Scientist: The target is the flagellar biosynthesis protein FliS from Hyphomicrobiales: MYPRVANAAYRQANAAVAPTVALVRVYDELIVAMTQAVRAMEEGKHETCFARIQRVTTILRGLDCALDFERGGDIAERLHKVYNSYILQLHISYTRPDRVARYRRLMDGLRSLREAWVQVALEMRGG

The starting antibody Fv is: VH: QVQLVETGGGLVQPGGSLRLSCEASEITLKNKIMTWVRQAPGKGLEWVSLIINPGLFSLSDSLKGRFTVSRDNSKNTMNLEMNSLRAGDTAVYYCARRIWEDEVLDEVWGQGTTVTVSS VL: AIQLTQSPSSLSASVGDRVTITCQATHDIKKNLNWYQQKPGKAPKLLIYDASTLQTGVPSRFSGSGFGTTFTFTISSLQPEDIATYFCHQRPGFTRIFGPGTKVEIK

In silico complex, binder last:
């Protein structure tokens, strides 16, 4: 349905074929799922919260698996670390008394990446 | 209105280290794509690095392992950490920010900071 | 990897002359080429992006054209304040690839 975690940054340095617009839309879904997880967390809806966190983790693993290390070089290697760090921090943060605040900071990080990908999409536009 | 200011340049011996900083006025550097570019005396411009987001950066192949780039959002700075410096690293180092507002490109450069590697 | 070359490497012209600089890319970069001006002792300044789009505040005597692998930068009537080195720069990707520069002087 939606493209597999696609990949302008995954082909980013020199490739013009993959649309970064698709990547931005995947990040929108991440942010929606994170928002839903935080809301469920605040409302004490444990089953909903776990389902939304699982959704986030599934998307992050998909992004990680779609990385093109040959074309992406340094960026792909660092994205791998970023995605795995996020997955780890989601699990660690859930066990903390301040988990809502920690999840909001993680969500802010995803918004930052989304904004960066918008800039990459604009940079790659044309031709 | 928006200005970038590089600091941290100076004279250093071969093998030494320096940390350059790029500070922005009138705008936050958070979520902005930033670059370092250098220019050796009498030479052209050479790309050094870019940072897309904290933890997400790339360096020129020849500088990997010696240089790293980071962002400190609390100080609104981008930093270039330079280690194992060589005479060939002598240059003016510029930071720059590029942002698209729809179809209009906005790009800002600092005035540069000079690094001299000499024994 | 994409590389850029410029010609000429330097030129000398009179005030009022038309000046033309060429940039060549090793691969098709479509219109993804920018032009910069760098005056002595100053940081580079963006003049033209996407081959032909004039940056806000840049005088209309500056223009650019091209597509694919060959790009042209023109100053229609050279002024004394245009003494500078001009660089082409390939836009796509995370890295910035610059041409070697063309030094423009007044006779």
């Amino acid at each position: 349905m939606y493209p597999r975690v696609a990949n302008a940054a995954y082909r980013q340095a020199n490739a013009a074929v993959a649309p970064t617009v698709a990547l931005v839309r995947v990040y929108d879904e991440l942010i929606v799922a994170m928002t839903q997880a935080v809301r469920a967390m605040e409302e004490g809806k444990h089953e909903t919260c776990f389902a939304r966190i699982q959704r986030v983790t599934t998307i992050l693993r998909g992004l990680d698996c779609a990385l093109d290390f040959e074309r992406g070089g340094d960026i792909a290697e660092r994205l791998h670390k970023v995605y795995n760090s996020y997955i780890l921090q989601l699990h660690i943060s859930y066990t903390r008394p301040d988990r809502v605040a920690r999840y909001r900071r993680l969500m802010d990080g995803l918004r930052s990446l989304r904004e960066a990908w918008v800039q990459v999409a604009l940079e790659m536009r044309g031709g | 209105q928006v200005q970038l200011v590089e600091t941290g340049g100076g004279l250093v011996q071969p093998g030494g280290s320096l940390r350059l900083s790029c500070e922005a006025s009138e705008i936050t550097l958070k979520n902005k794509i930033m670059t370092w570019v250098r220019q050796a005396p009498g030479k052209g411009l050479e790309w050094v690095s870019l940072i897309i987001n904290p933890g997400l950066f790339s360096l020129s192949d020849s500088l990997k392992g010696r240089f790293t780039v980071s962002r400190d959002n609390s100080k609104n700075t981008m930093n270039l950490e330079m280690n194992s410096l060589r005479a060939g690293d002598t240059a003016v180092y510029y930071c720059a920010r590029r942002i698209w507002e729809d179809e209009v490109l906005d790009e800002v450069w600092g005035q540069g900071t000079t690094v001299t590697v000499s024994s | 990897a994409i590389q850029l070359t410029q010609s000429p490497s330097s030129l000398s012209a009179s005030v009022g002359d038309r000046v033309t600089i060429t940039c060549q890319a090793t691969h098709d970069i479509k219109k993804n080429l920018n032009w910069y001006q760098q005056k002595p002792g100053k940081a580079p300044k963006l003049l033209i992006y996407d081959a032909s789009t004039l940056q806000t505040g840049v005088p209309s005597r500056f223009s650019g054209s091209g597509f694919g692998t060959t790009f042209t930068f023109t100053i229609s009537s050279l002024q004394p304040e245009d003494i500078a080195t001009y660089f082409c720069h390939q836009r796509p990707g995370f890295t910035r690839i610059f041409g070697p520069g063309t030094k423009v002087e007044i006779k």

Colleague: All structures and binding outcomes here are computational predictions, and none has been measured.

Scientist: Numbering sequentially along the heavy chain (HC) and light chain (LC), the first trial is HC F57Y, in CDR-H2. What does the phenylalanine touch?

Colleague: It rests against target R78 and hydrogen-bonds to it through its backbone. The swap is predicted to be neutral, so the parent sequence stays. Tyrosine keeps the packing but bonds through its side chain instead, perhaps an even exchange.

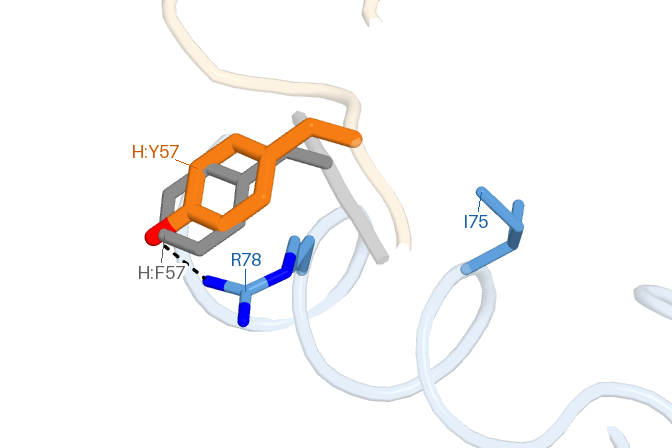
HC F57Y beside target I75 and R78, with the old side chain gray, the new one orange and target residues blue. The close-ups each come from a single predicted structure, whose polar contacts are dashed; a bond that most other predictions lack is treated as absent in the text.

Scientist: What about HC D102W together with LC F94Q?

Colleague: HC D102 only grazes target L122, while LC F94 lies against target I75 and V120. Predicted affinity is far lower, and the variant has no reliable pose. Glutamine may suit that hydrophobic patch poorly, or tryptophan may be too bulky, but the effects cannot be separated.

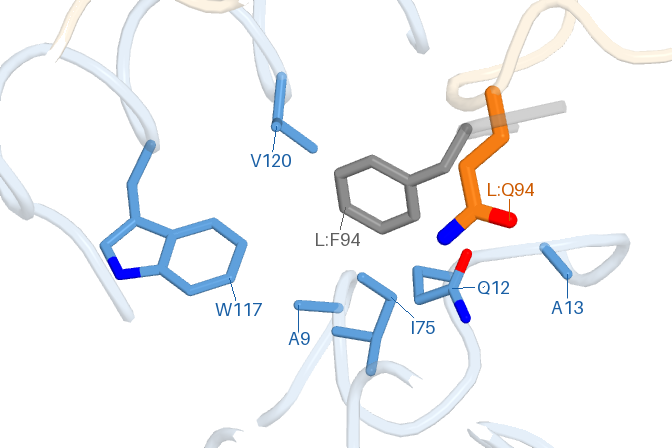
LC F94Q, overlaid on the parent's pose, near target I75, W117 and V120.

Scientist: And LC R91P, in CDR-L3?

Colleague: The arginine hydrogen-bonds to the backbone of target L122, E123 and R125, where a helix ends, and leans on E123. Proline ranks worse, again without a trustworthy pose. It cannot donate those bonds and may also distort the loop.

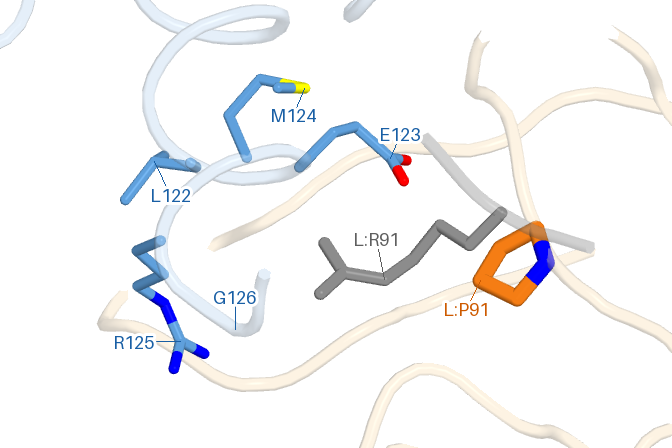
LC R91P with target residues L122 through G126.

Scientist: What happens with HC G55V, in CDR-H2?

Colleague: The glycine makes only glancing contact with target R78 and V82. Valine ranks far better and joins the parent sequence. It nestles against target R78 and L79, and its backbone hydrogen-bonds to R78, so it probably fills hydrophobic space that glycine leaves empty. The pose also shifts, which may contribute: HC L56 leaves target I75 and L79, while HC E103 gains a salt bridge to target R125.

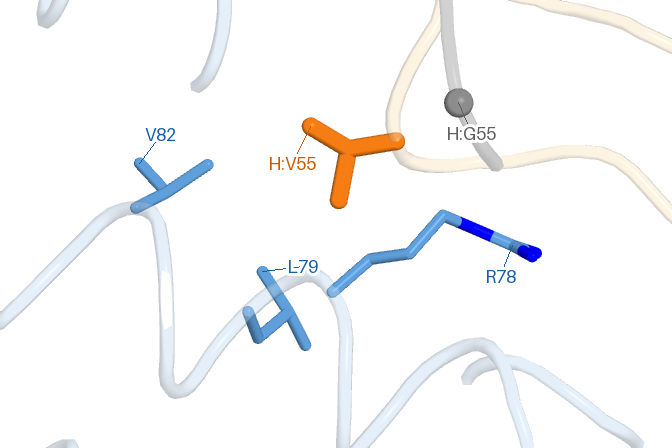
HC G55V near target R78, L79 and V82, with the old binder overlaid on the new pose.

Scientist: How does HC F57Y fare in this background?

Colleague: The phenylalanine still has its packing and backbone bond with target R78. Predicted affinity is essentially unchanged, so it stays. Tyrosine preserves both contacts and adds a side-chain hydrogen bond to R78, which may be worth little where water competes for it.

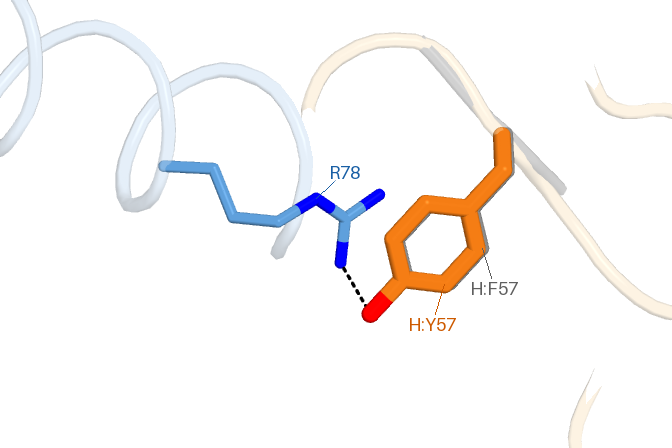
HC F57Y next to target R78.

Scientist: Next comes LC N32L with LC P92R. Where do those sit?

Colleague: LC N32, in CDR-L1, hydrogen-bonds to the backbone of target G126, and LC P92, in CDR-L3, touches target M124. The pair outperforms the parent sequence in silico, and both swaps are carried forward. Leucine takes over the contact with M124, while the new arginine finds no stable partner. Nearby, LC R91 gains a salt bridge to target E123 but loses its bond to the R125 backbone. Leucine against methionine is a plausible hydrophobic match, though neither swap can be credited alone.

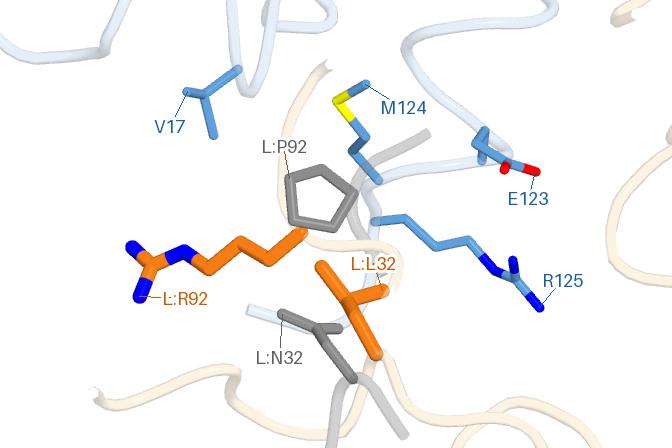
LC N32L and LC P92R near target E123, M124 and R125, with the old binder overlaid on the new pose.

Scientist: What of HC F57L combined with LC G93P?

Colleague: HC F57 sits against target R78, and LC G93 just brushes target M124. The combination is predicted to be deleterious and is dropped. Leucine keeps the R78 contacts, and proline meets target E123 and M124, but LC F94 loses M124 and LC R96 loses its packing against E123. Proline may be reshaping CDR-L3, although the leucine could share the blame.

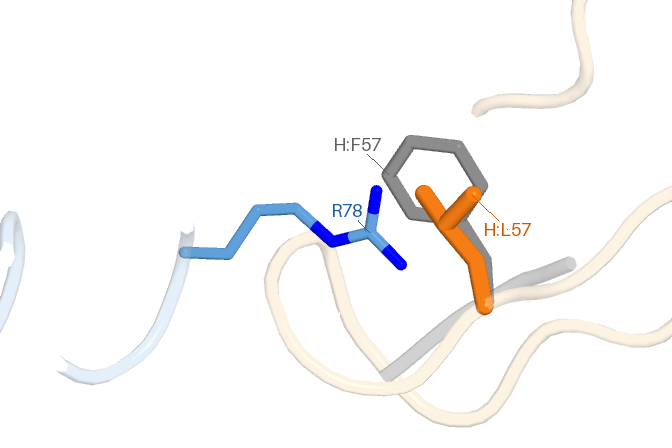
HC F57L alongside target R78.

Scientist: Suppose HC I52L is paired with HC F57Q.

Colleague: HC I52 contacts target A116, and HC F57 has its usual hold on target R78. This variant ranks about level with the parent sequence, which is retained. Leucine reaches target V120 as well as A116, and glutamine keeps both R78 contacts. HC N31 loses a hydrogen bond to target E115, so gains and losses may cancel.

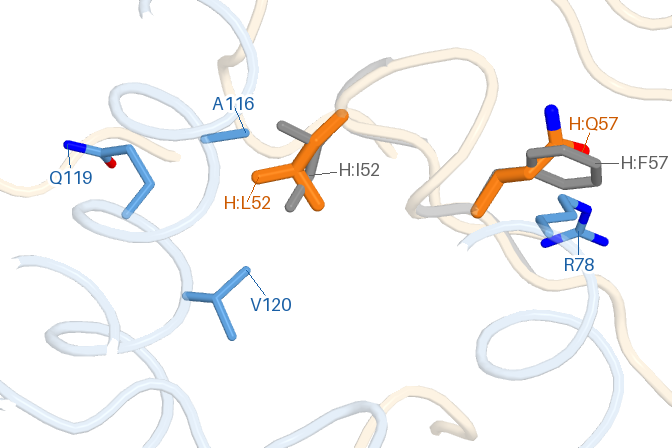
HC I52L and HC F57Q with target R78, A116 and V120.

Scientist: And HC F57Q alone?

Colleague: Replacing the ring that lies along target R78 is predicted to be neutral, and the swap is not kept. Glutamine loses the packing but retains the backbone hydrogen bond, which suggests the ring itself contributes little.

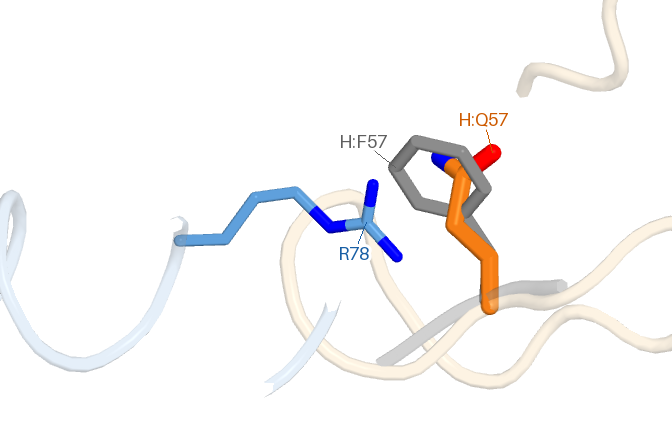
HC F57Q beside target R78.

Scientist: What does LC G93S do?

Colleague: The glycine is at the edge of contact with target M124. With serine, predicted affinity is lower, so glycine stays. Serine makes no closer contact, and HC E103 loses its salt bridge to target R125. The local contacts do not explain this well, but the loop may need glycine's backbone freedom.

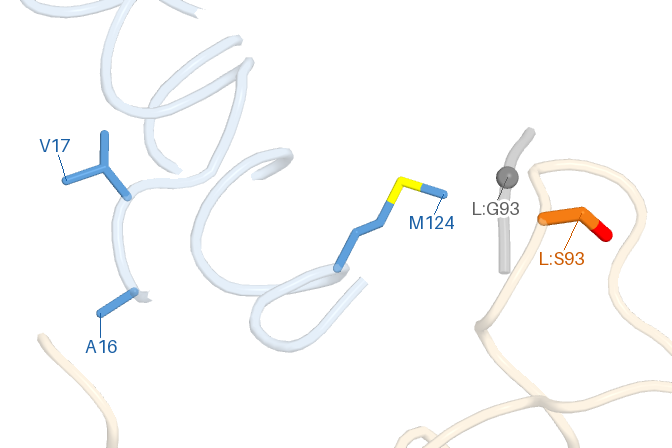
LC G93S near target A16, V17 and M124.

Scientist: How about HC I52L by itself?

Colleague: The isoleucine rests on target A116. Leucine is predicted to be beneficial and enters the parent sequence. It covers both A116 and V120, a helical turn apart, with no contacts lost elsewhere. Branching farther from the backbone probably fits this hydrophobic surface better. Why the gain vanishes alongside HC F57Q is unclear, though the HC N31 bond lost there may matter.

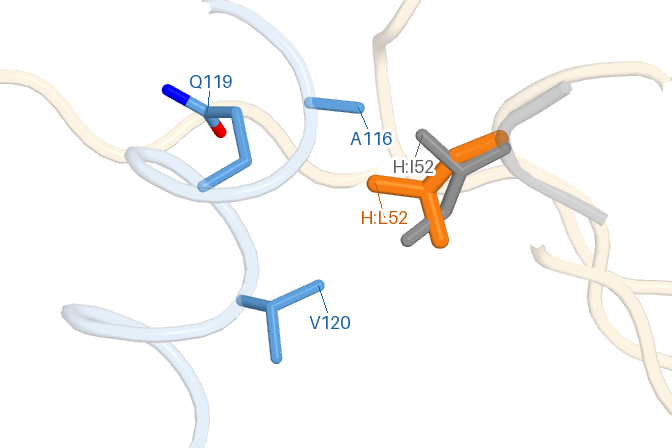
HC I52L facing target A116, Q119 and V120.

Scientist: Now take HC K32T with LC G93F.

Colleague: HC K32, in CDR-H1, lies against target Q119, and LC G93 still skims target M124. The pair underperforms in silico and is set aside. Threonine has no lasting target contact, and phenylalanine hardly reaches M124 despite its size. HC N31 also loses hydrogen bonds to target S112 and E115. Either swap could be responsible, though all the variants lacking LC G93 rank worse.

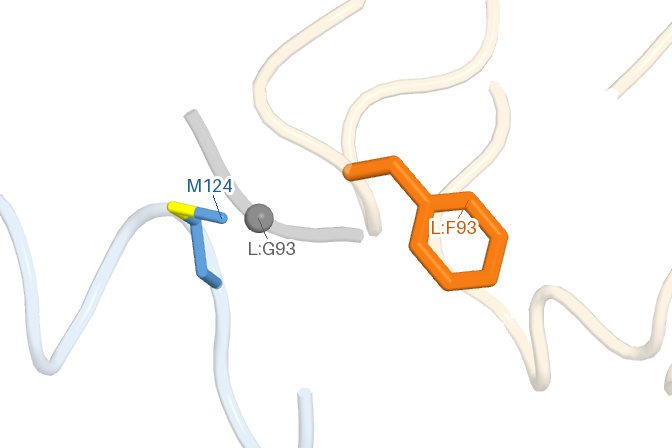
LC G93F near target M124.

Scientist: What comes of HC I33L plus HC F57L?

Colleague: HC I33 contacts target Q119 and E123, while HC F57 holds target R78. This variant ranks far worse and is discarded. HC L33 keeps the same partners, but the pose shifts, HC L57 lets go of R78, and HC N31 loses its bonds to target S112 and E115. Leucine at HC 57 keeps its R78 contacts in the earlier pairing, so the altered shape at HC 33 may be involved, but neither swap is isolated.

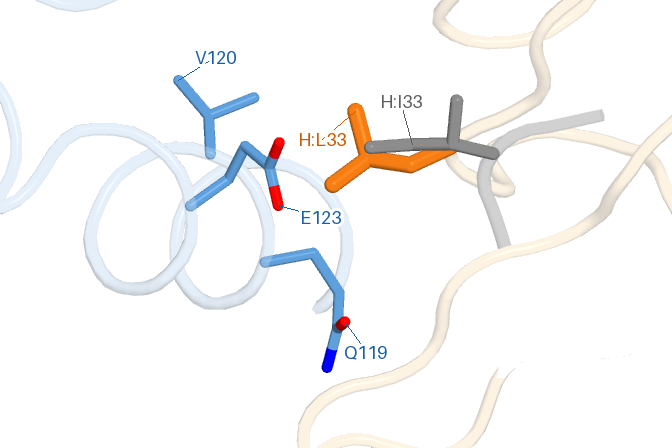
HC I33L with target Q119, V120 and E123.

Scientist: And HC L52N together with LC L32V?

Colleague: HC L52 covers target A116 and V120, and LC L32 meets target M124. Predicted affinity is much lower, with no dependable pose, so both leucines stay. Asparagine would put a polar amide on a hydrophobic surface, and valine may fall short of the methionine. Either or both could account for the drop.

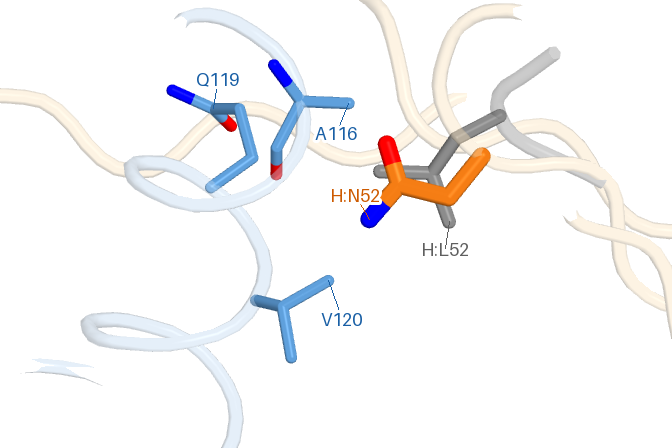
HC L52N, overlaid on the parent's pose, near target A116, Q119 and V120.

Scientist: What about HC S58A?

Colleague: In the parent sequence this serine has no consistent target contact. Alanine performs about the same in silico and is not adopted. It makes no regular contact either, so the hydroxyl appears dispensable in this pose.

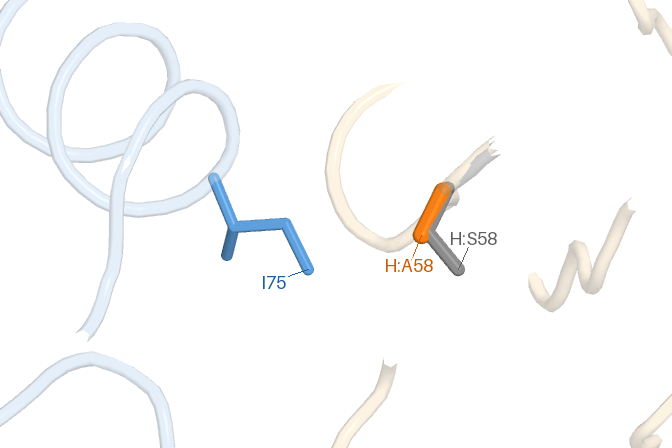
HC S58A near target I75.

Scientist: Which design ranks best overall?

Colleague: The one carrying HC I52L, HC G55V, LC N32L and LC P92R. It ranks far better than the start, and its interface is modelled with confidence. Its sequence is: VH: QVQLVETGGGLVQPGGSLRLSCEASEITLKNKIMTWVRQAPGKGLEWVSLILNPVLFSLSDSLKGRFTVSRDNSKNTMNLEMNSLRAGDTAVYYCARRIWEDEVLDEVWGQGTTVTVSS VL: AIQLTQSPSSLSASVGDRVTITCQATHDIKKLLNWYQQKPGKAPKLLIYDASTLQTGVPSRFSGSGFGTTFTFTISSLQPEDIATYFCHQRRGFTRIFGPGTKVEIK

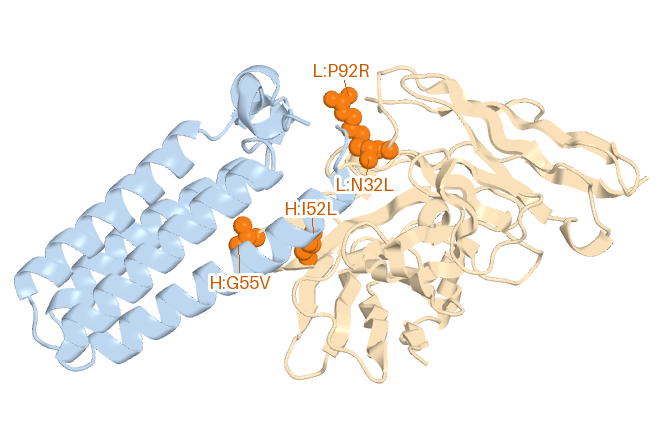
The final complex, with the target pale blue, the binder pale orange and side chains that differ from the start as orange spheres.

Scientist: So what does this target want from a binder?

Colleague: The predictions favor well-fitted hydrophobic side chains against its helices. The clearest cases are valine at HC 55, against target R78, L79, V82 and L113, and leucine at HC 52, over target A116 and V120. Leucine at LC 32 and phenylalanine at LC 94 cover target M124, with the latter also reaching I75 and V120, though their support comes from paired swaps.

Polar contacts surround that core. Target E123 pairs with arginines at HC 98, LC 91 and LC 96 and touches HC W100. Target R125 pairs with acidic HC E103 and LC D50, target D74 with HC K64, and target S112 and E115 with HC N31. At HC 57, phenylalanine, tyrosine and glutamine rank alike as single swaps.

The predictions disfavor proline at LC 91 and replacing the glycine at LC 93. Less certainly, they argue against leucine at HC 33 and against polar side chains at HC 52 or LC 94.